The starting design is an 84-residue minibinder that lays its fourth strand along an exposed strand edge of the target, a DUF3224 domain-containing protein. Structures and effects on binding all come from computation here; none has been measured.

Target: MAAHRPAPAVRETERTTMPAQTTGRISYANWTEQPIGSDATSPRLARACVTNNFSGGIEADRTACEYTIVYTSDKTGTFTGLELLTGRLDGREGSFVLEERGAFDADGTVRCTFEVVPGSATGDLVGLSGSGSFRCEAGSPSFPYTFDYRMD

Starting design: MEFEPGERYTLDDPEFAGINVTAEILSAVPDGDGILYTFRIDLRDEDGNLLIAMQNFFVSNDEDDVEEAMYDSAREALAQLRAQ

Predicted structure:
């Protein structure tokens, strides 16, 4: 044996679960609200329903989304909600649920963070976990989101 | 003639019998060759209680199209209310 081959490098990436980030846009339609209890006072509660479309890394049309809202004034408040997405995440097909929470200020700006509900993912998305956010400026029919996730 | 932010309108149609329907323009901003309108429609009973509200968007250069969009949203809100 005249030649010596170096020892092969050990591969370090064979079983990694790599975090990923994806981005895109949300557009909404038919935001509806109904009072919970009295609408004559402040603070007050409302329930809202909305249909969203996600584009970009998440592709999900006509999502089912519901919020519970606390109005702390006529123009300010907080909310929590749940959203069921059915479609694709970076080419993986399935469905998952987001738990969402946020606030809106007197300027009409909405800020929201969200997390995948553990165990809610189906199809090629089984094992999905992640969190993200969006910021919706007043009067905007569409707005950007970010989503950081991991497939286990 | 023009729909401007802060302006409120009563929408009147036989379909709204017994329901007070108002529209408010929340914003109006340039968007390409048209204007992006955001509006809110409130449906109230005759005692003034809010039954349901809807917020929507519409892009147009034509005020008749914007008015029609507000009526369409009012009809959709009424339909949702009656389906409950």
């Amino acid at each position: 044996m005249a030649a010596h081959r170096p020892a092969p490098a050990v591969r370090e990436t064979e079983r990694t679960t790599m975090p990923a980030q994806t981005t895109g846009r949300i557009s909404y339609a038919n935001w509806t609200e109904q009072p919970i209890g009295s609408d004559a006072t402040s603070p007050r509660l409302a329930r809202a329903c909305v249909t969203n479309n996600f584009s970009g890394g998440i592709e999900a049309d006509r999502t089912a989304c519901e919020y519970t809202i606390v109005y702390t004034s006529d123009k300010t408040g907080t909310f929590t909600g749940l959203e069921l997405l059915t479609g694709r995440l970076d080419g993986r097909e399935g469905s998952f649920v987001l738990e969402e929470r946020g606030a809106f200020d007197a300027d009409g700006t909405v800020r929201c963070t969200f997390e995948v509900v553990p165990g809610s993912a189906t199809g090629d998305l089984v094992g999905l976990s992640g969190s993200g956010s969006f910021r919706c400026e007043a009067g905007s029919p569409s707005f950007p989101y970010t989503f950081d996730y991991r497939m286990d | 003639m023009e729909f401007e932010p802060g302006e409120r309108y009563t929408l009147d149609d036989p379909e709204f019998a017994g329901i007070n329907v108002t529209a408010e323009i929340l914003s109006a901003v340039p968007d390409g060759d048209g204007i992006l309108y955001t509006f809110r429609i409130d449906l109230r009973d005759e005692d003034g209680n809010l039954l349901i509200a809807m917020q929507n968007f519409f892009v147009s250069n034509d005020e008749d199209d914007v008015e029609e969009a507000m009526y369409d949203s009012a009809r959709e809100a009424l339909a949702q209310l009656r389906a409950q």

Residues are the binder's unless marked as the target's. Ala53 and Gln55 pair backbone to backbone with target Glu33 and Trp31, while Ile52, Met54 and Asn56 meet the neighboring target side chains. At one end, Leu36 and Phe57 rest on target Pro141. Arg40 and Arg44 form salt bridges with target Glu33 and Asp39.

The first mutant is L36V/L51K/A53H/F57N. Leu36 touches target Pro141, Leu51's backbone bonds to target Gln34, Ala53 pairs with target Glu33, and Phe57 covers target Tyr28 and Pro141. The set is predicted to be tolerated, and the start remains the running best. Val36 and Asn57 keep the packing, His53 and Asn57 add hydrogen bonds, and Lys51 loses its bond, so gains may offset losses.

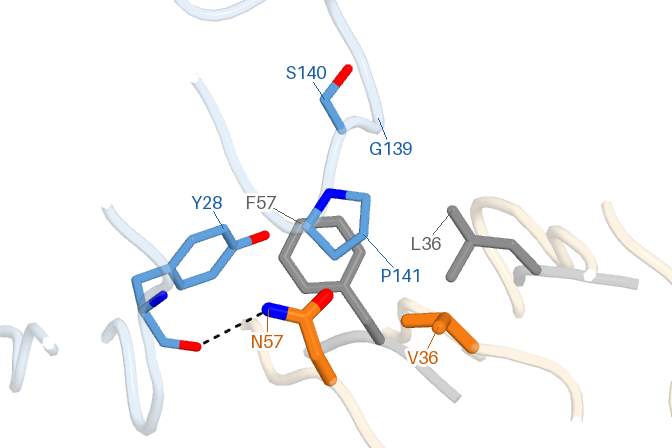
F57N and L36V near target Tyr28 and Pro141, with old side chains gray, new ones orange and target residues blue. Throughout, dashed lines are the polar contacts of just the one model drawn; some don't hold up in repeat predictions, and the text doesn't count them.

L50F/Q55F/F57K/Q80V replaces Leu50, which meets target Pro35 and Asp39, Gln55 on target Trp31, Phe57 on target Tyr28 and Pro141, and Gln80, which grazes target Thr32. This is predicted to be severely damaging. No reliable placement emerges, so the cause cannot be assigned.

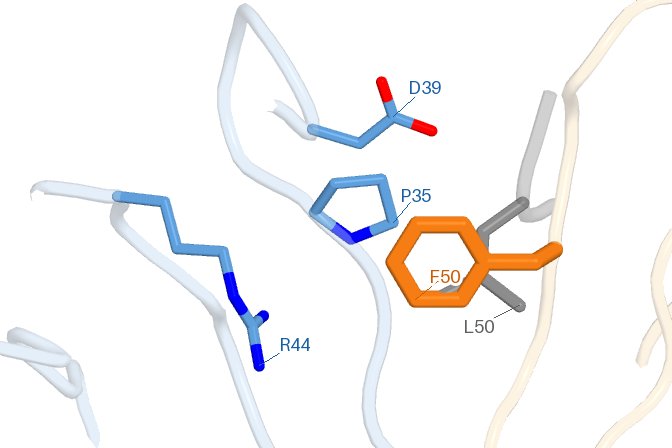
L50F beside target Pro35, Asp39 and Arg44.

In L51F/A53F, aromatic rings replace two residues whose backbones bond to target Gln34 and Glu33. Both together are predicted to be tolerated, without gain. The binder shifts, the rings settle on target Gln34 and Thr32, and Ile52 takes over pairing with target Glu33, apparently an equivalent arrangement.

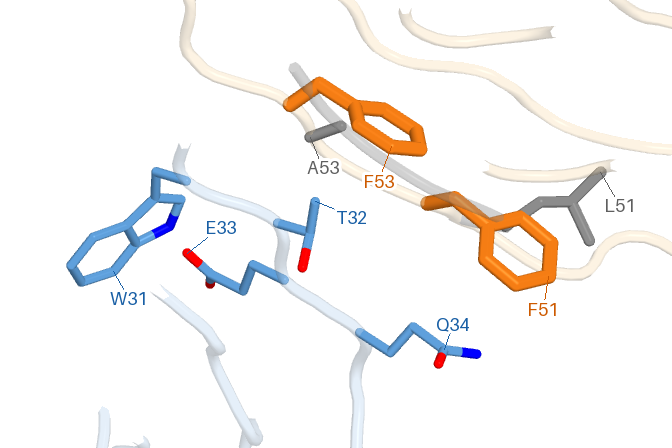
A53F and L51F along target Trp31 to Gln34, with the old binder superimposed on the new pose.

I52D/M54H alters Ile52, lying on target Thr32 and Gln34, and Met54, lying on target Asn30 and Thr32. The pair is predicted to be highly damaging, leaving the binder's position uncertain. Aspartate may be repelled by target Glu33, though histidine could also contribute.

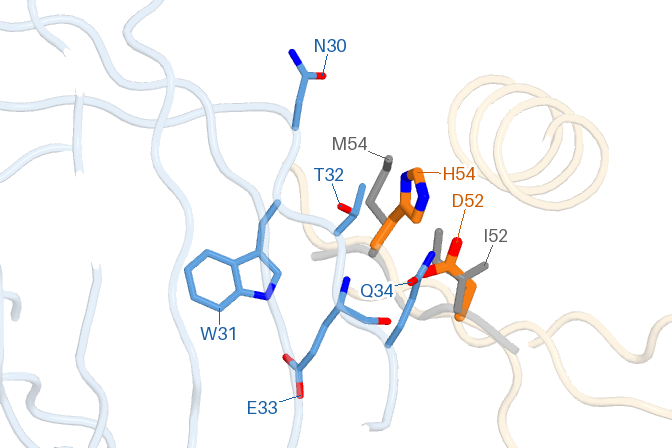
I52D and M54H opposite target Asn30 to Gln34.

Next comes S27A/L50E/L81F. Ser27 and Leu81 only brush target Gly139 and Gln34, whereas Leu50 sits against target Pro35 and bonds to target Asp39. The mutant is predicted to be damaging. Ala27 packs on target Gly139, Phe81 finds no stable partner, and the strand pairing slips. Glu50 brings negative charge close to target Asp39, a plausible penalty.

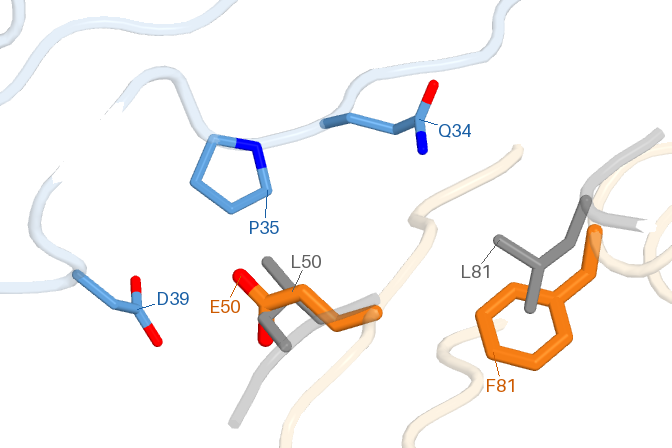
L50E and L81F with target Gln34, Pro35 and Asp39.

R40Y/M54W/F57V removes the arginine bridging to target Glu33, the methionine on target Asn30 and Thr32, and the ring on target Tyr28 and Pro141. The combination is predicted to be very damaging. Without a dependable model of the complex, crowding by tryptophan is only one possible explanation.

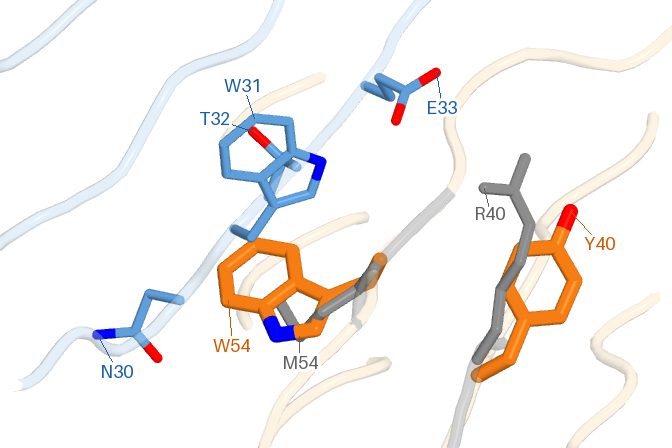
M54W and R40Y near target Asn30 to Glu33.

F57L/Q84A revisits that ring and trims Gln84, which hydrogen-bonds to target Gln34. These changes are predicted to be tolerated, with no net benefit. Leu57 still reaches target Tyr28 and Pro141, while Ala84 hardly makes contact. Neither the ring nor the terminal hydrogen bond seems essential.

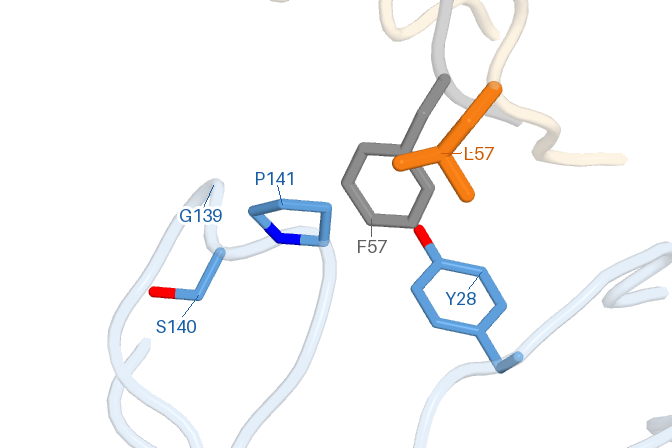
F57L between target Tyr28 and Pro141.

L50M/I52R exchanges the leucine at target Pro35 and Asp39 and the isoleucine over target Thr32 and Gln34. It too is predicted to be tolerated, and the start stays in place. Met50 retains target Pro35 as the binder shifts, and Arg52 pairs with and leans on target Glu33, whose charge probably suits it.

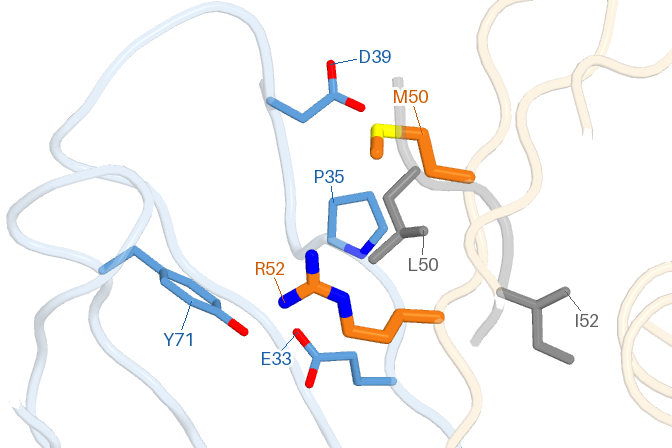
I52R and L50M near target Glu33, Pro35 and Asp39, with the old binder overlaid on the new pose.

S27I/M54Q changes the serine skimming target Gly139 and the methionine on target Asn30 and Thr32. The pair is predicted to be advantageous and becomes the running best. Ile27 packs on target Gly139, Thr38 now bonds to that glycine's backbone, and Gln54 hydrogen-bonds to target Thr32, although Phe57 leaves target Tyr28. Closer loop coverage and a polar partner for the threonine may both help.

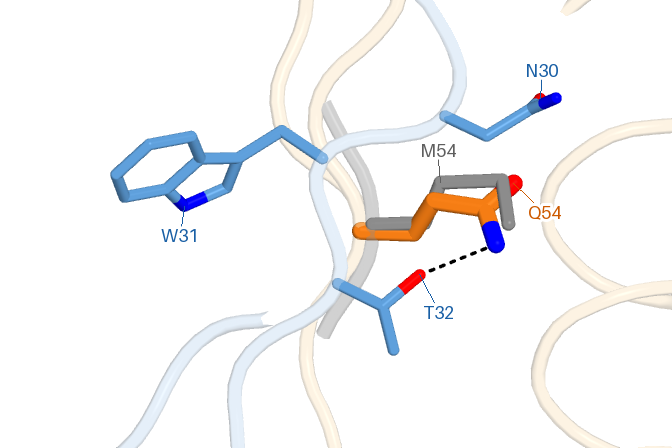
M54Q facing target Asn30, Trp31 and Thr32.

On this background, L26M/N61D alters two residues without lasting target contacts. It is predicted to be tolerated but offers nothing worth keeping. Met26 only skims target Gly139 and Asp61 stays clear, consistent with the unchanged outcome.

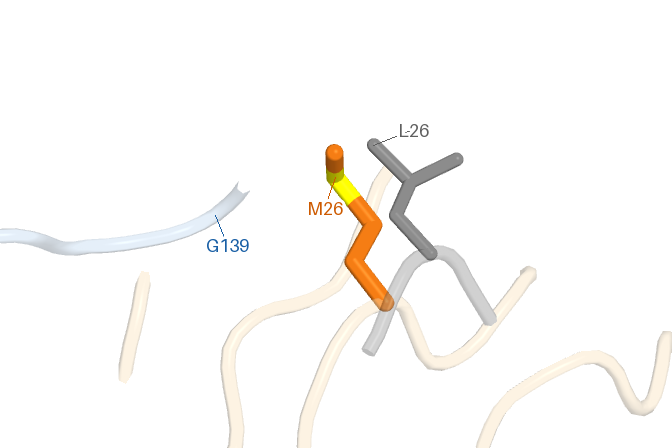
L26M near target Gly139.

In E2R/A53S/F58Y/E76D, Ala53 pairs with target Glu33, Glu76 grazes target Asn30, and the other two have no steady partner. The set is predicted to be advantageous, and all four changes carry forward. Ser53 preserves the pairing and Gln54 gains packing on target Asn30, yet the salt bridges of Arg40 and Arg44 disappear. These contacts do not clearly explain the gain.

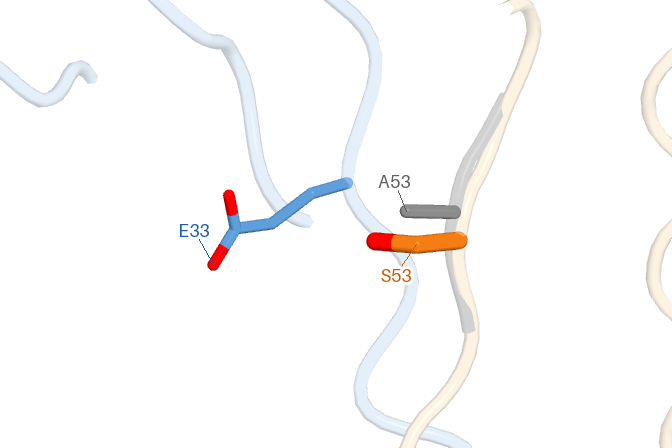
A53S beside target Glu33.

E7D/R8T/Q80R combines two first-strand positions that lack stable target contacts with Gln80, at the fringe of target Thr32. It is predicted to be strongly damaging. Arg80 merely brushes target Asn30 and Thr32, and Gln54 loses its packing on the former, small differences for so large an effect.

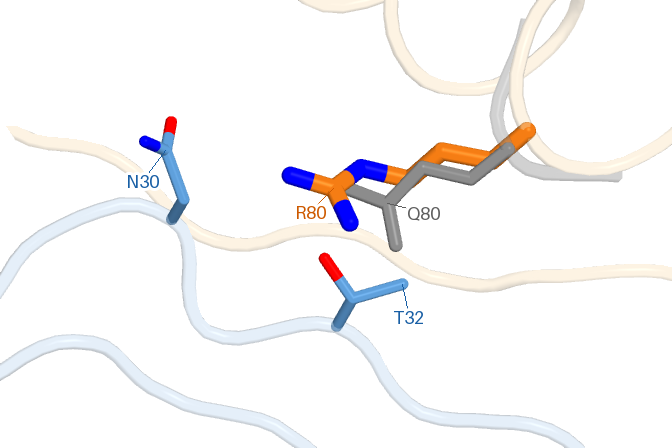
Q80R near target Asn30 and Thr32.

I19L/E63L/Q80R replaces the same glutamine alongside two other residues outside the interface. This mutant is predicted to be advantageous and takes over as the running best. Arg80 now packs on target Thr32, perhaps helped by its length, while both leucines stay off the target. The contrast suggests that E7D/R8T caused the previous loss, possibly by unsettling the binder's fold, but does not isolate arginine's benefit.

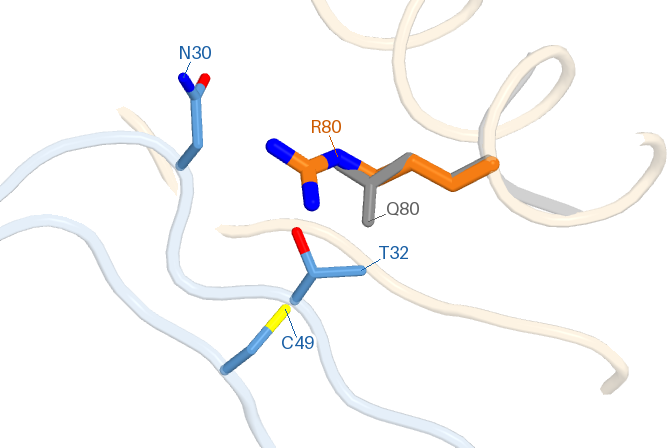
Q80R with target Asn30, Thr32 and Cys49.

N56Q/E67R lengthens Asn56, which hydrogen-bonds to both the backbone and side chain of target Asn30, and reverses the charge of noncontacting Glu67. The result is predicted to be severely damaging. Gln56 only packs against that asparagine, and although Phe57 pairs with target Ala29, Thr38, Gln54 and Gln55 lose contacts. One extra methylene probably spoils the hydrogen-bond geometry.

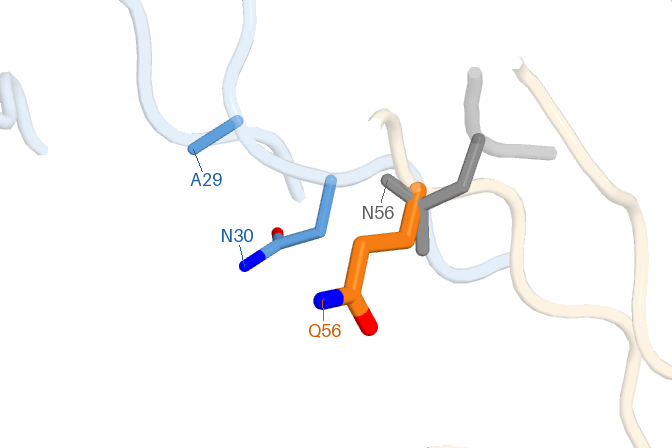
N56Q beside target Ala29 and Asn30.

I27V/N49Y/Q54V/Q84G changes Ile27 on target Gly139, Asn49 near target Asp39, Gln54 on target Asn30 and Thr32, and Gln84, bonded to target Gln34. Together they are predicted to be highly damaging. Val27, Tyr49 and Val54 all pack, but the hydrogen bonds from positions 54 and 84 vanish, as do those of unchanged Asn56. Packing apparently cannot replace this polar network.

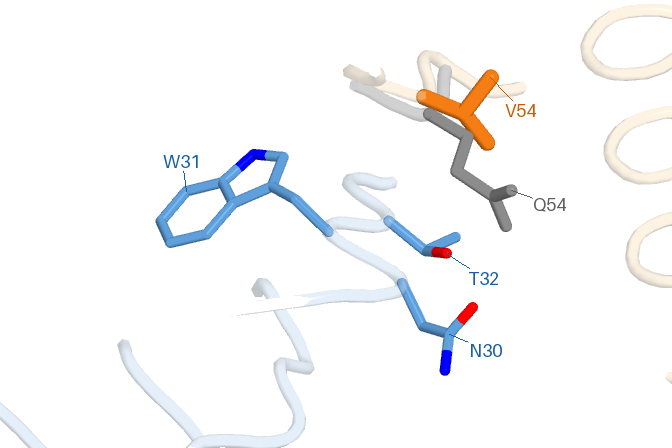
Q54V opposite target Asn30, Trp31 and Thr32.

I52L/Q54R swaps the isoleucine on target Thr32 and Gln34 and the glutamine on target Asn30 and Thr32. It is predicted to be very damaging. Yet Leu52 keeps both partners and Arg54 hydrogen-bonds to both of its own. Phe57 loses a regained contact with target Tyr28, but the contacts leave the size of the drop unexplained.

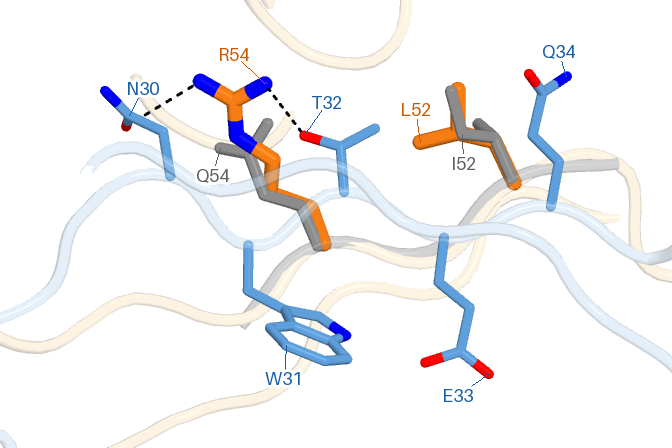
Q54R and I52L along target Asn30 to Gln34.

L50F/L51F/Q84K replaces Leu50 at target Pro35 and Asp39, Leu51 grazing target Gln34 and Pro35, and Gln84 at target Gln34. This is predicted to be strongly damaging. Both rings pack, but the binder shifts and Ile52 leaves its packing partners to take over Ser53's pairing. Lys84 keeps the hydrogen bond while approaching target Arg47. Since L51F appeared in a tolerated mutant, Phe50 and this charge repulsion are the likelier causes.

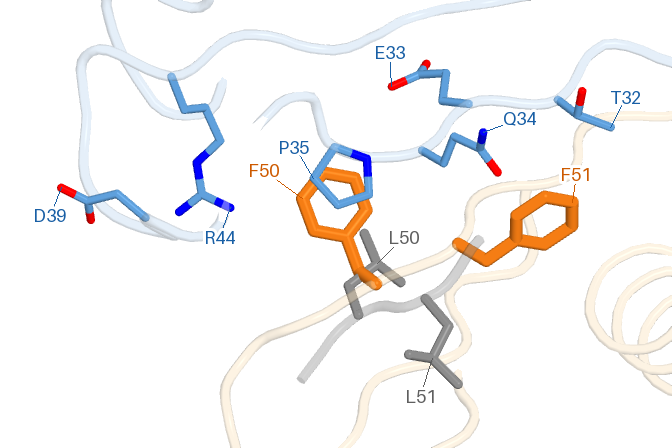
L50F and L51F near target Thr32 to Pro35, Asp39 and Arg44.

The best design overall carries E2R/I19L/S27I/A53S/M54Q/F58Y/E63L/E76D/Q80R. It is predicted to be far better than the start, with a confidently modelled interface.

Final design: MRFEPGERYTLDDPEFAGLNVTAEILIAVPDGDGILYTFRIDLRDEDGNLLISQQNFYVSNDLDDVEEAMYDSARDALARLRAQ

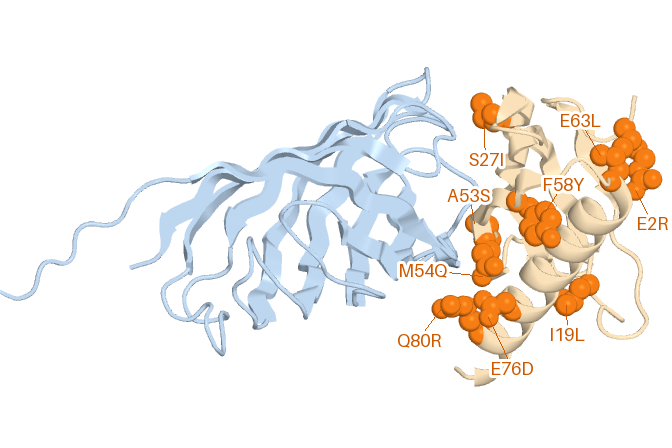
The final complex, with the target pale blue, the binder pale orange and side chains that differ from the start as orange spheres.

The predictions favor a binder that extends the target's sheet, pairing positions 53 and 55 with target Glu33 and Trp31. Neutral amides suit the polar center: Gln54 for target Thr32 and the shorter Asn56 for target Asn30. Every mutant with histidine, tryptophan, valine or arginine at 54, or glutamine at 56, fares badly, though always alongside other changes.

Around this center, the models favor aliphatic side chains: Ile52 over target Thr32 and Gln34, Leu50 on target Pro35, and Ile27 beside Thr38 at target Gly139. Leu36 and Phe57 cover target Pro141 but can be smaller, and Arg80 adds packing on target Thr32. The starting salt bridges appear dispensable. The predictions argue against acids at 50 or 52 near the target's carboxylates, phenylalanine at 50, and lysine at 84 near target Arg47.